# Fitting a helical minibinder to a phosphodiester glycosidase domain

The starting design is an 89-residue minibinder that lays its fourth helix across a loop-rich surface of a phosphodiester glycosidase domain-containing protein from Chitinophagaceae.

Target sequence: MMKRVPLLASLLLFLPLFGPAQKVVAQRCAPGAIRMYWKAPDGKPYATFERLLAKHPKLRFAMNGGMYSAELAPVGLYVEGGKRLRPMRHVNNPKVNFGIQPQGVFGIRSGKAFVEPARSYTAKGVTYATQSAPMLVLGGRRNGALPEGRRLVRNGVGLLPTGEVLLAISEEGVTFWEFADWFVKQGCSTALYMDGNVSEYYKAPHLPMAWFAVMITVE

Starting design: MSDEEIIELLKELLEDIKGLGVPREEVEKILDVILEELKDEISEEEREKIKQIVGEQVKIDESADENAGYELVQALRVLAFQIRRARRR

Co-folded model of the target and the binder:
Amino acid sequence: MMKRVPLLASLLLFLPLFGPAQKVVAQRCAPGAIRMYWKAPDGKPYATFERLLAKHPKLRFAMNGGMYSAELAPVGLYVEGGKRLRPMRHVNNPKVNFGIQPQGVFGIRSGKAFVEPARSYTAKGVTYATQSAPMLVLGGRRNGALPEGRRLVRNGVGLLPTGEVLLAISEEGVTFWEFADWFVKQGCSTALYMDGNVSEYYKAPHLPMAWFAVMITVE
Amino acid sequence: MSDEEIIELLKELLEDIKGLGVPREEVEKILDVILEELKDEISEEEREKIKQIVGEQVKIDESADENAGYELVQALRVLAFQIRRARRR
Repeated sequence: MMKRVPLLASLLLFLPLFGPAQKVVAQRCAPGAIRMYWKAPDGKPYATFERLLAKHPKLRFAMNGGMYSAELAPVGLYVEGGKRLRPMRHVNNPKVNFGIQPQGVFGIRSGKAFVEPARSYTAKGVTYATQSAPMLVLGGRRNGALPEGRRLVRNGVGLLPTGEVLLAISEEGVTFWEFADWFVKQGCSTALYMDGNVSEYYKAPHLPMAWFAVMITVE
Repeated sequence: MSDEEIIELLKELLEDIKGLGVPREEVEKILDVILEELKDEISEEEREKIKQIVGEQVKIDESADENAGYELVQALRVLAFQIRRARRR
């Protein structure tokens, strides 16, 4: 009595239908597809996905790209289009997320993606970079300095062995440990936390109202 | 979203930064900026209550570096996001 339509009867394609809903939205891309934006041509932060899309309508994905001040400015290093717009900020304070060691940088250097400890950062050849903290994954393993943290929607970026970028945001609250372990399971050699409390993403038709300083995009 | 729900959420968010010291000028700056962004979504009474609770629960430490204020920014940004989501249209 079971009706097998060709699309539904290709049951290997139903593996997502058997599992629980995916808790992490992930966008994988080549380094060349990465851009970062902060300010619009009028000198004000884009701030919203809607305003960003008005100027960059071909974007396939966007998410918040790090921690920011009340004035919507990056709290640490920010490089856009090869120009350093904010200096690196060294903080060692386990009581704040930005100070949990090691701090890290995600960026594009000479056409290749990197996710590395901030102490390892060099500026030559960098076209895009955003500093955040903490590193979630080092050497393919969860960073041992991570507190568990409370459950929050969290976003981050990982580097796959192929050199591809893995952008991710949890759909529900996760701890730091759970989020870091997710990147480990994806095979990331390194991963960097971006922002936990106000993390959102754009991917059509999902276009939420949210405010950010830096947005990491996939073109 | 009621006044009571706003206050309870704020207290929960501030609990995460309990004991973290922030310079007074930084606290005042953060509140001024974020509450002004919310001016169309909250009343003056709610504004003053939020300021009161932050002033009561955030530890003042004039020797703390400015990075301590980033956690307060994040807490208040979550609050702002939830208020706008609940009260917008």

Early in helix 4, binder Glu66, Asn67, Tyr70 and Glu71 meet target Val75, Arg89, Val91, Val96 and Asn97. Midway, binder Arg77 reaches target Tyr68 and Ala70, and farther along Phe81 and Arg84 rest on target Val198 and Trp211. From the sides, binder Leu20 and Val33 touch target loops, while Asp16 forms a salt bridge with target Arg150.

All structures and outcomes here are computed predictions, not measurements. Each variant is made from, and compared with, the best design so far, called the parent.

## The middle of helix 4 and its flanks

In L20F/E37L/R77Q, the binder gives up loop residue Leu20, which touches target Val96; Glu37 in helix 2, which grazes target Ala70; and Arg77, which lies against target Tyr68 and hydrogen-bonds to the Ala70 backbone. Predicted affinity decreases relative to the parent. The variant cannot be placed reliably on the target, so there are no contacts to explain the loss.

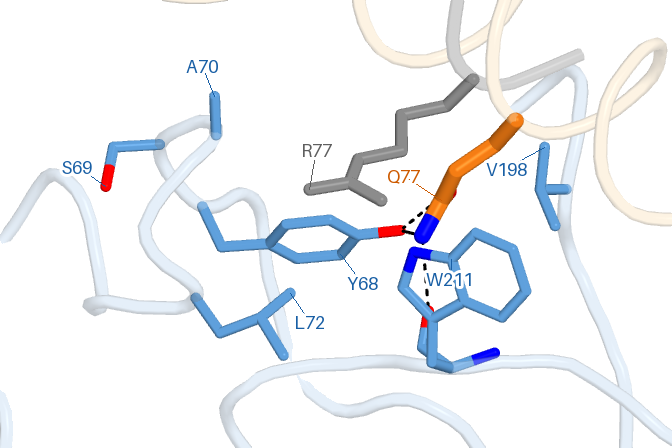
R77Q near target Tyr68 and Ala70, with the old side chain gray, the new one orange and target residues blue. These views use one predicted model apiece and draw its polar contacts as dashes; the text goes by what most predictions agree on, which may be fewer bonds.

V33I/N67D/R77M also replaces Arg77, along with Val33 in helix 2, beside target Ala70, and Asn67, beside target Val91. There is reason to expect stronger binding, and this variant becomes the parent. Ile33 reaches target Glu71 as well as Ala70, and Asp67 stays against target Val91. Met77 loses the hydrogen bond but meets target Trp211, while binder Phe81 gains target Ala210, Trp211 and Phe212. Broader nonpolar contact may be responsible, though no single change can be credited.

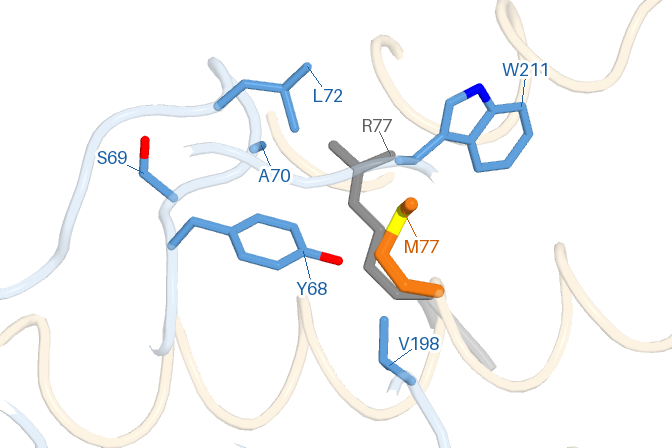
R77M among target Tyr68, Ala70 and Trp211.

L13F/L20V/R85L alters Leu13 in helix 1, which has no lasting target contact; Leu20, now against target Lys95 and Val96; and Arg85 in helix 4, salt-bridged to target Glu200. The modeled complex suggests that these changes loosen binding. Val20 keeps both neighbors, but Leu85 finds no steady partner, and binder Phe81 trades target Val198, Trp211 and Phe212 for Met209. The lost charge pair and the shifted ring are plausible causes.

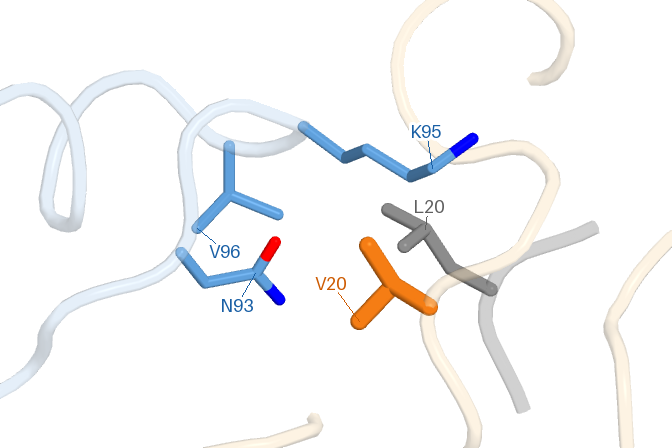
L20V beside target Asn93, Lys95 and Val96.

G55M/Y70L changes Gly55 in helix 3, which makes no steady contact, and Tyr70, which sits against target Val75 and Phe98. The binder may well hold the target more avidly, according to the model, and both changes are carried forward. Leu70 keeps the same hydrophobic partners, and binder Ile34 gains target Ala70. Leucine seems sufficient for this patch. Met55 stays off the interface, but could contribute by replacing a flexible glycine in a helix.

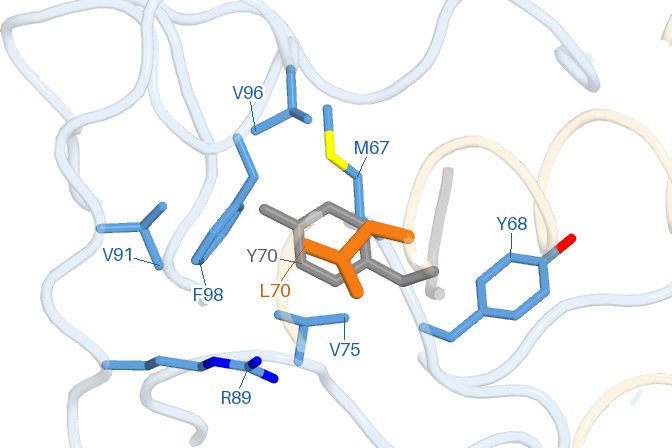
Y70L with target Val75, Arg89 and Phe98.

## Around the target's Ala70 and Trp211 loops

L38R/M77R replaces Leu38 in helix 2, which has no regular target partner, and Met77, which lies against target Tyr68 and Trp211. Predicted affinity falls far below the parent's. Arg77 regains its hydrogen bond to the target Ala70 backbone, Arg38 takes over the contact with target Trp211, and binder Phe81 leaves target Ala210. Placing two positive charges near this aromatic surface may be costly, and the hydrogen bond does not rescue the combination.

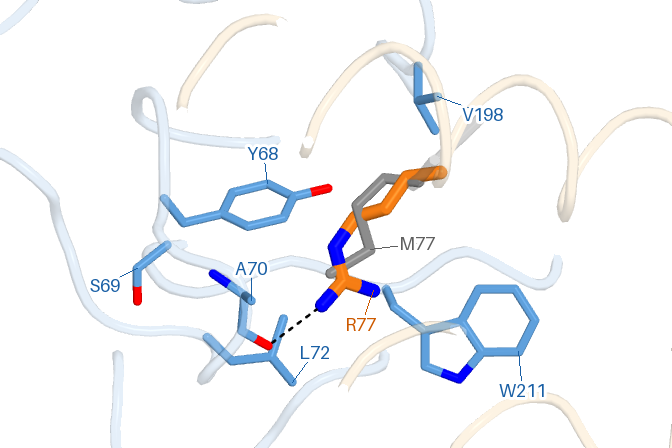
M77R with target Tyr68, Ala70 and Trp211.

I30L/R84K exchanges Ile30 in helix 2, which brushes target Ala70, and Arg84, which spans target Met209 and Trp211. Weaker binding is expected. Leu30 remains marginal, Lys84 retains only target Trp211, and binder Ile34 loses target Ala70. Even these conservative changes appear to thin the packing on both loops.

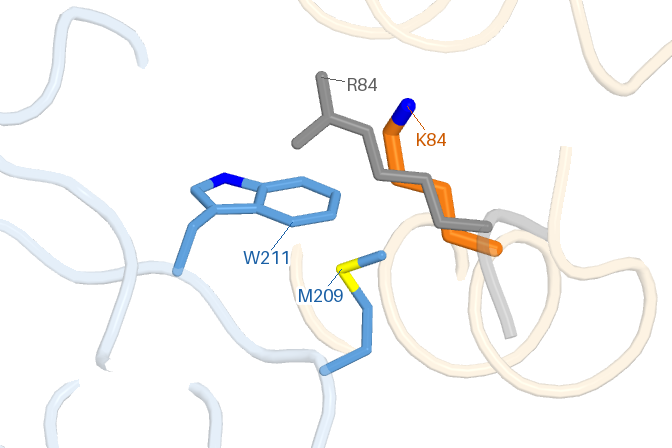
R84K beside target Met209 and Trp211.

I33R/L70E/F81S changes Ile33, against target Ala70 and Glu71; Leu70, against target Val75 and Phe98; and Phe81, against target Ala210. The modeled complex suggests much looser binding. Arg33 adds a hydrogen bond to the target Ala70 backbone, and Glu70 a salt bridge to target Arg89. However, Glu70 loses target Phe98, and the small Ser81 only skims the surface. The new polar bonds probably fail to repay the lost packing and the cost of drawing charges out of water.

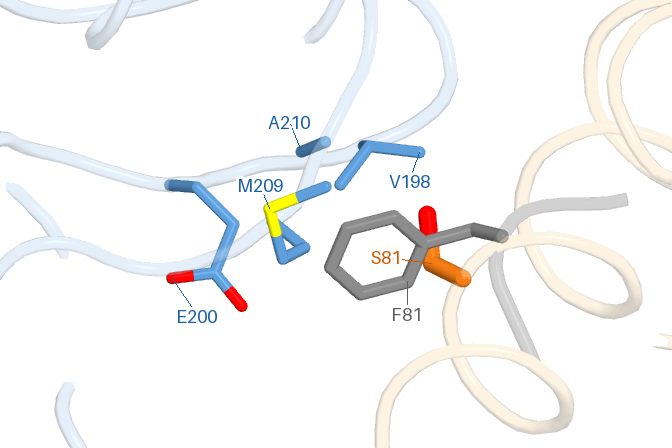
F81S near target Val198, Met209 and Ala210.

V73D/A75T/M77Y lies wholly in helix 4, where Val73 touches target Ala70, Ala75 grazes target Asn197, and Met77 meets target Tyr68 and Trp211. By prediction, the binder may well bind far less avidly. Asp73 hydrogen-bonds to the target Ala70 backbone, and Thr75 has no steady contact. Tyr77 lies against target Tyr68, Ala70 and Leu72 but leaves Trp211. Partly burying a carboxylate where valine sat is one likely penalty, although the bulky tyrosine could also contribute.

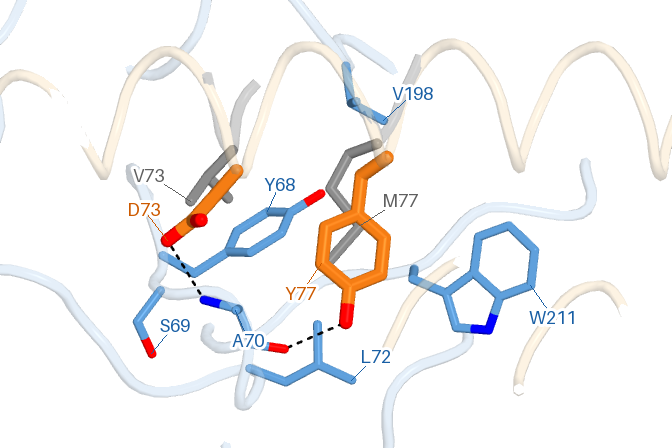
M77Y and V73D with target Tyr68, Ser69, Ala70 and Leu72.

## Beside target Arg89 and the Val96 loop

L20F/D67N/L70Y replaces Leu20, on target Lys95 and Val96, and restores two starting residues. In the parent, Asp67 touches target Val91 and now pairs with Arg89, while Leu70 covers target Val75 and Phe98. Computed affinity decreases sharply. Phe20 keeps its neighbors, but Asn67 loses the salt bridge, Tyr70 moves to target Met67, and binder Glu71 loses its hydrogen bond to the target Asn97 backbone. This end of helix 4 seems to settle differently, an indirect argument for Asp67 and Leu70 together.

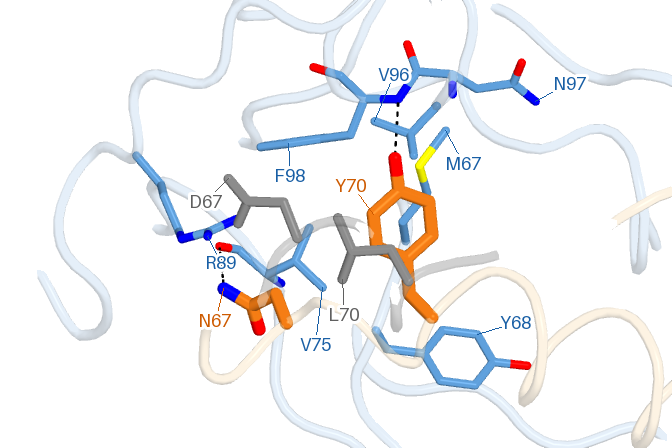
L70Y and D67N among target Met67, Val75, Arg89 and Phe98.

E71D/A75T changes binder Glu71, which lies along target Val96 and bonds to the Asn97 backbone, and Ala75, at the edge of target Asn197. There is reason to expect weaker binding. Asp71 still touches target Val96 but loses the hydrogen bond, Thr75 remains peripheral, and binder Leu20 slips off target Val96. Aspartate has the same charge as glutamate but is one methylene shorter, so reach probably matters here.

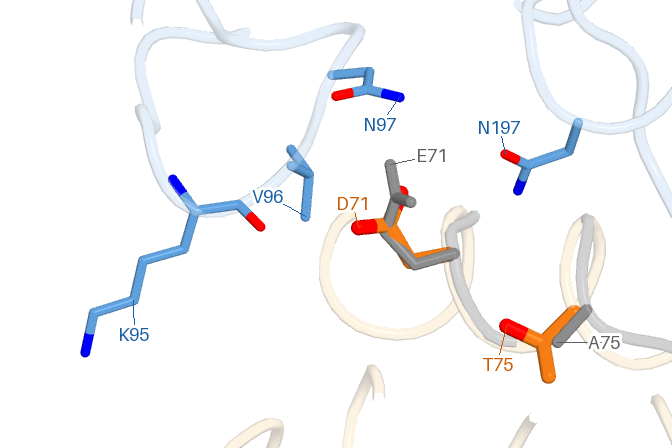
E71D and A75T near target Val96, Asn97 and Asn197.

## Along the binding face of helix 4

K59D/M77R/F81N alters Lys59, a loop residue without steady target contact; Met77, on target Tyr68 and Trp211; and Phe81, on target Ala210. The modeled complex suggests that binding tightens greatly, and this variant becomes the parent. Arg77 lies against target Tyr68 and Leu72 and hydrogen-bonds to the Ala70 backbone. Asn81 keeps target Ala210 and bonds to the Trp211 backbone, while binder Arg85 gains a bond to the target Met209 backbone.

Loops often leave backbone groups free, and these polar side chains appear well placed to satisfy them. The same M77R change accompanies a large predicted loss when paired with L38R, so it cannot be judged apart from its companions.

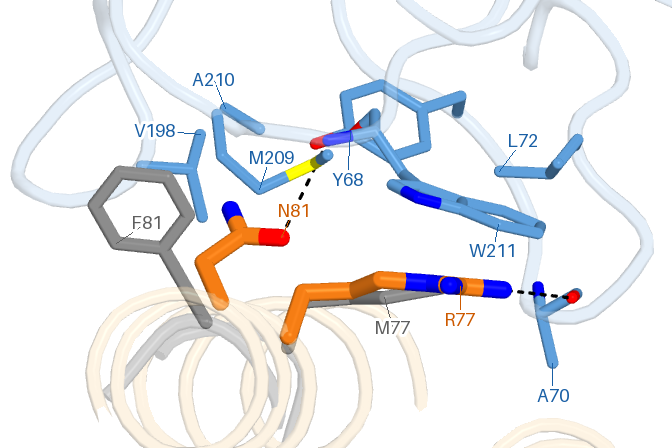
F81N and M77R with target Tyr68, Ala70, Ala210 and Trp211.

I30R/D67E/V78A replaces Ile30, now against target Ala70; Asp67, at target Arg89 and Val91; and Val78, against target Asn197 and Val198. In the model, the binder may well bind less avidly. Glu67 preserves the aspartate's contacts, whereas Arg30 and Ala78 scarcely reach their partners, and binder Gln74 loses target Val198. Reduced packing is thus a likelier cause than the longer acid.

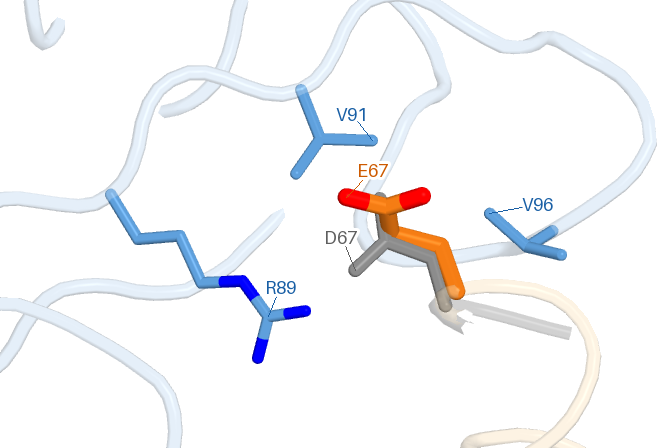
D67E beside target Arg89, Val91 and Val96.

L20T/R77K/R88L changes Leu20, on target Lys95; Arg77, at target Tyr68, Ala70 and Leu72; and Arg88, which touches target Met209 and pairs with Glu50 from the end of helix 4. Predicted affinity decreases. Thr20 bonds to the target Lys95 backbone, and Lys77 keeps the bond to target Ala70. However, Leu88 cannot form the salt bridge, and binder Asn81 loses its bond to target Trp211. These losses toward the end of the helix may explain the result.

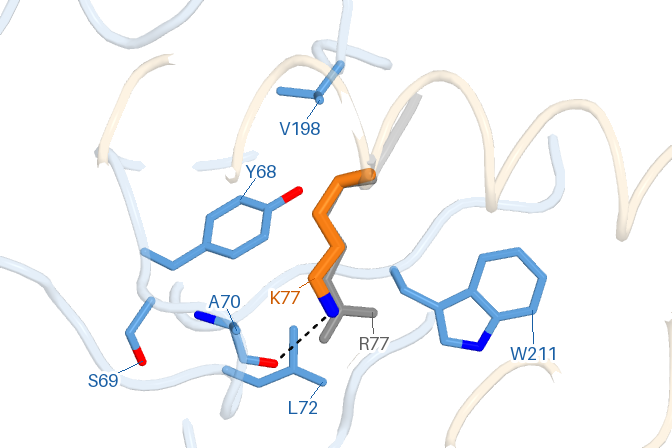
R77K among target Tyr68, Ala70 and Leu72.

L20D/E37S/R77L replaces the same Leu20 and Arg77, together with Glu37, which now rests on target Trp211. Binding is expected to be neither appreciably stronger nor weaker, and the parent is retained. Leu77 keeps target Tyr68 without the backbone bond, and Ser37 hardly reaches target Trp211. Meanwhile, Asp20 forms a salt bridge with target Lys95, and binder Asn81 hydrogen-bonds to target Tyr68. Gains and losses may cancel, and arginine at position 77 appears replaceable in this setting.

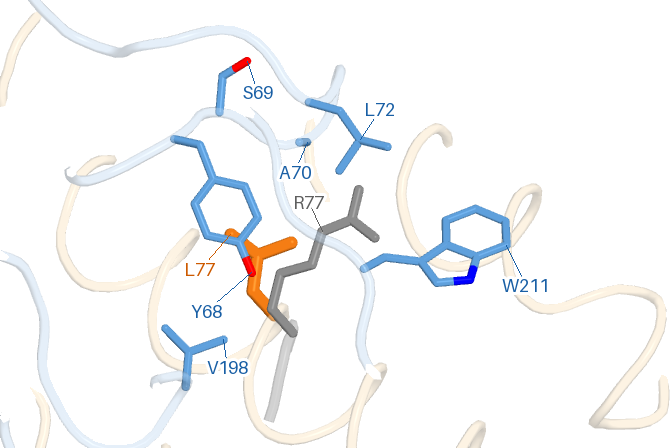
R77L with target Tyr68, Ala70 and Leu72.

## Helix 2 and the rim of the interface

L20P/I33L/R84Q alters Leu20, beside target Lys95; Ile33, against target Ala70 and Glu71; and Arg84, on target Trp211. The modeled complex suggests that binding loosens greatly. Leu33 keeps its partners, and Gln84 hydrogen-bonds to target Trp211. Pro20 makes only glancing contact, however, while binder Asp67 loses target Val91 and binder Glu71 loses target Val96 and Asn97. Proline's constrained backbone may reshape its loop and disturb the start of helix 4, although this variant does not isolate it.

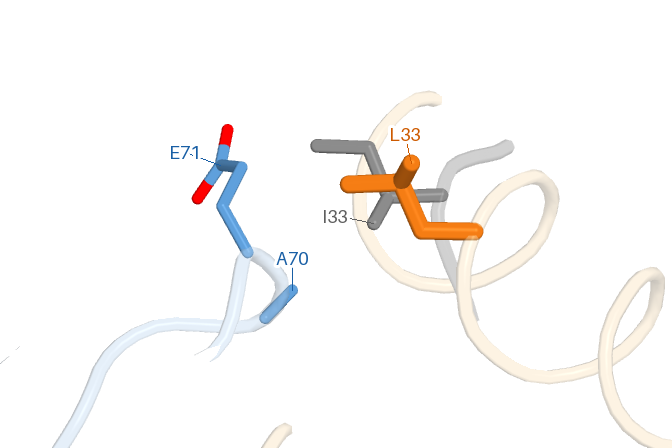
I33L beside target Ala70 and Glu71.

I33Q/R84K again changes Ile33, on target Ala70 and Glu71, and Arg84, on target Trp211. By prediction, the binder may well bind much as before, and the parent stays. Both new side chains keep those partners. Binder Arg77 trades target Leu72 for Val198, and other contacts shift nearby. Glutamine's methylene groups may supply enough packing at position 33. The tolerance of Lys84 here also cautions against blaming it alone for the I30L/R84K result.

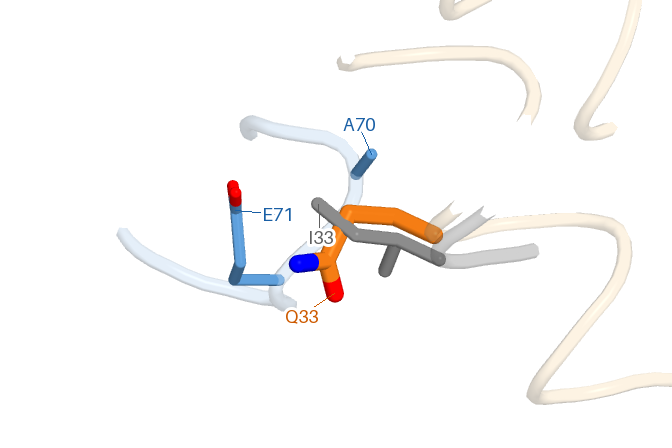
I33Q beside target Ala70 and Glu71.

## The interface as a whole

The best design is the one produced by K59D/M77R/F81N. It differs from the start by V33I/G55M/K59D/N67D/Y70L/F81N, with position 77 returned to arginine. Its interface is modeled with confidence, and its predicted binding is far better than that of the starting design.

Final design: MSDEEIIELLKELLEDIKGLGVPREEVEKILDIILEELKDEISEEEREKIKQIVMEQVDIDESADEDAGLELVQALRVLANQIRRARRR

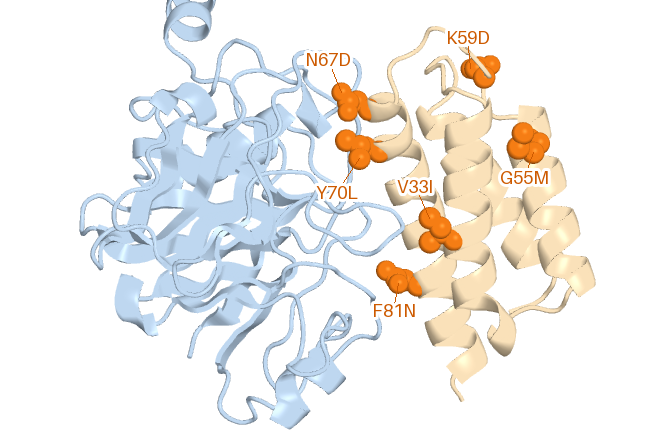
The final complex, with the target pale blue, the binder pale orange and side chains that differ from the start as orange spheres.

The predictions favor an interface carried by helix 4, although every variant combines changes and individual preferences remain inferences. Near the start of the helix, they favor an acid at 67 for target Arg89, leucine at 70 for target Val75 and Phe98, and glutamate at 71 to reach the target Asn97 backbone. In the middle, valines at 73 and 78 supply close packing, supported by nonpolar helix 2 residues at 30, 33 and 34 around target Ala70. Arg77 together with Asn81 engages the target's loop backbones, and arginines at 85 and 88 pair with target Glu200 and Glu50.

Binder positions 20, 33, 77 and 84 accept alternatives in some combinations. The predictions disfavor variants that put acids at 70 or 73, arginine at 38 or proline at 20, shorten the side chains at 71 or 78, or remove the salt bridges at the end of the helix. New polar bonds appear most useful when the surrounding packing survives.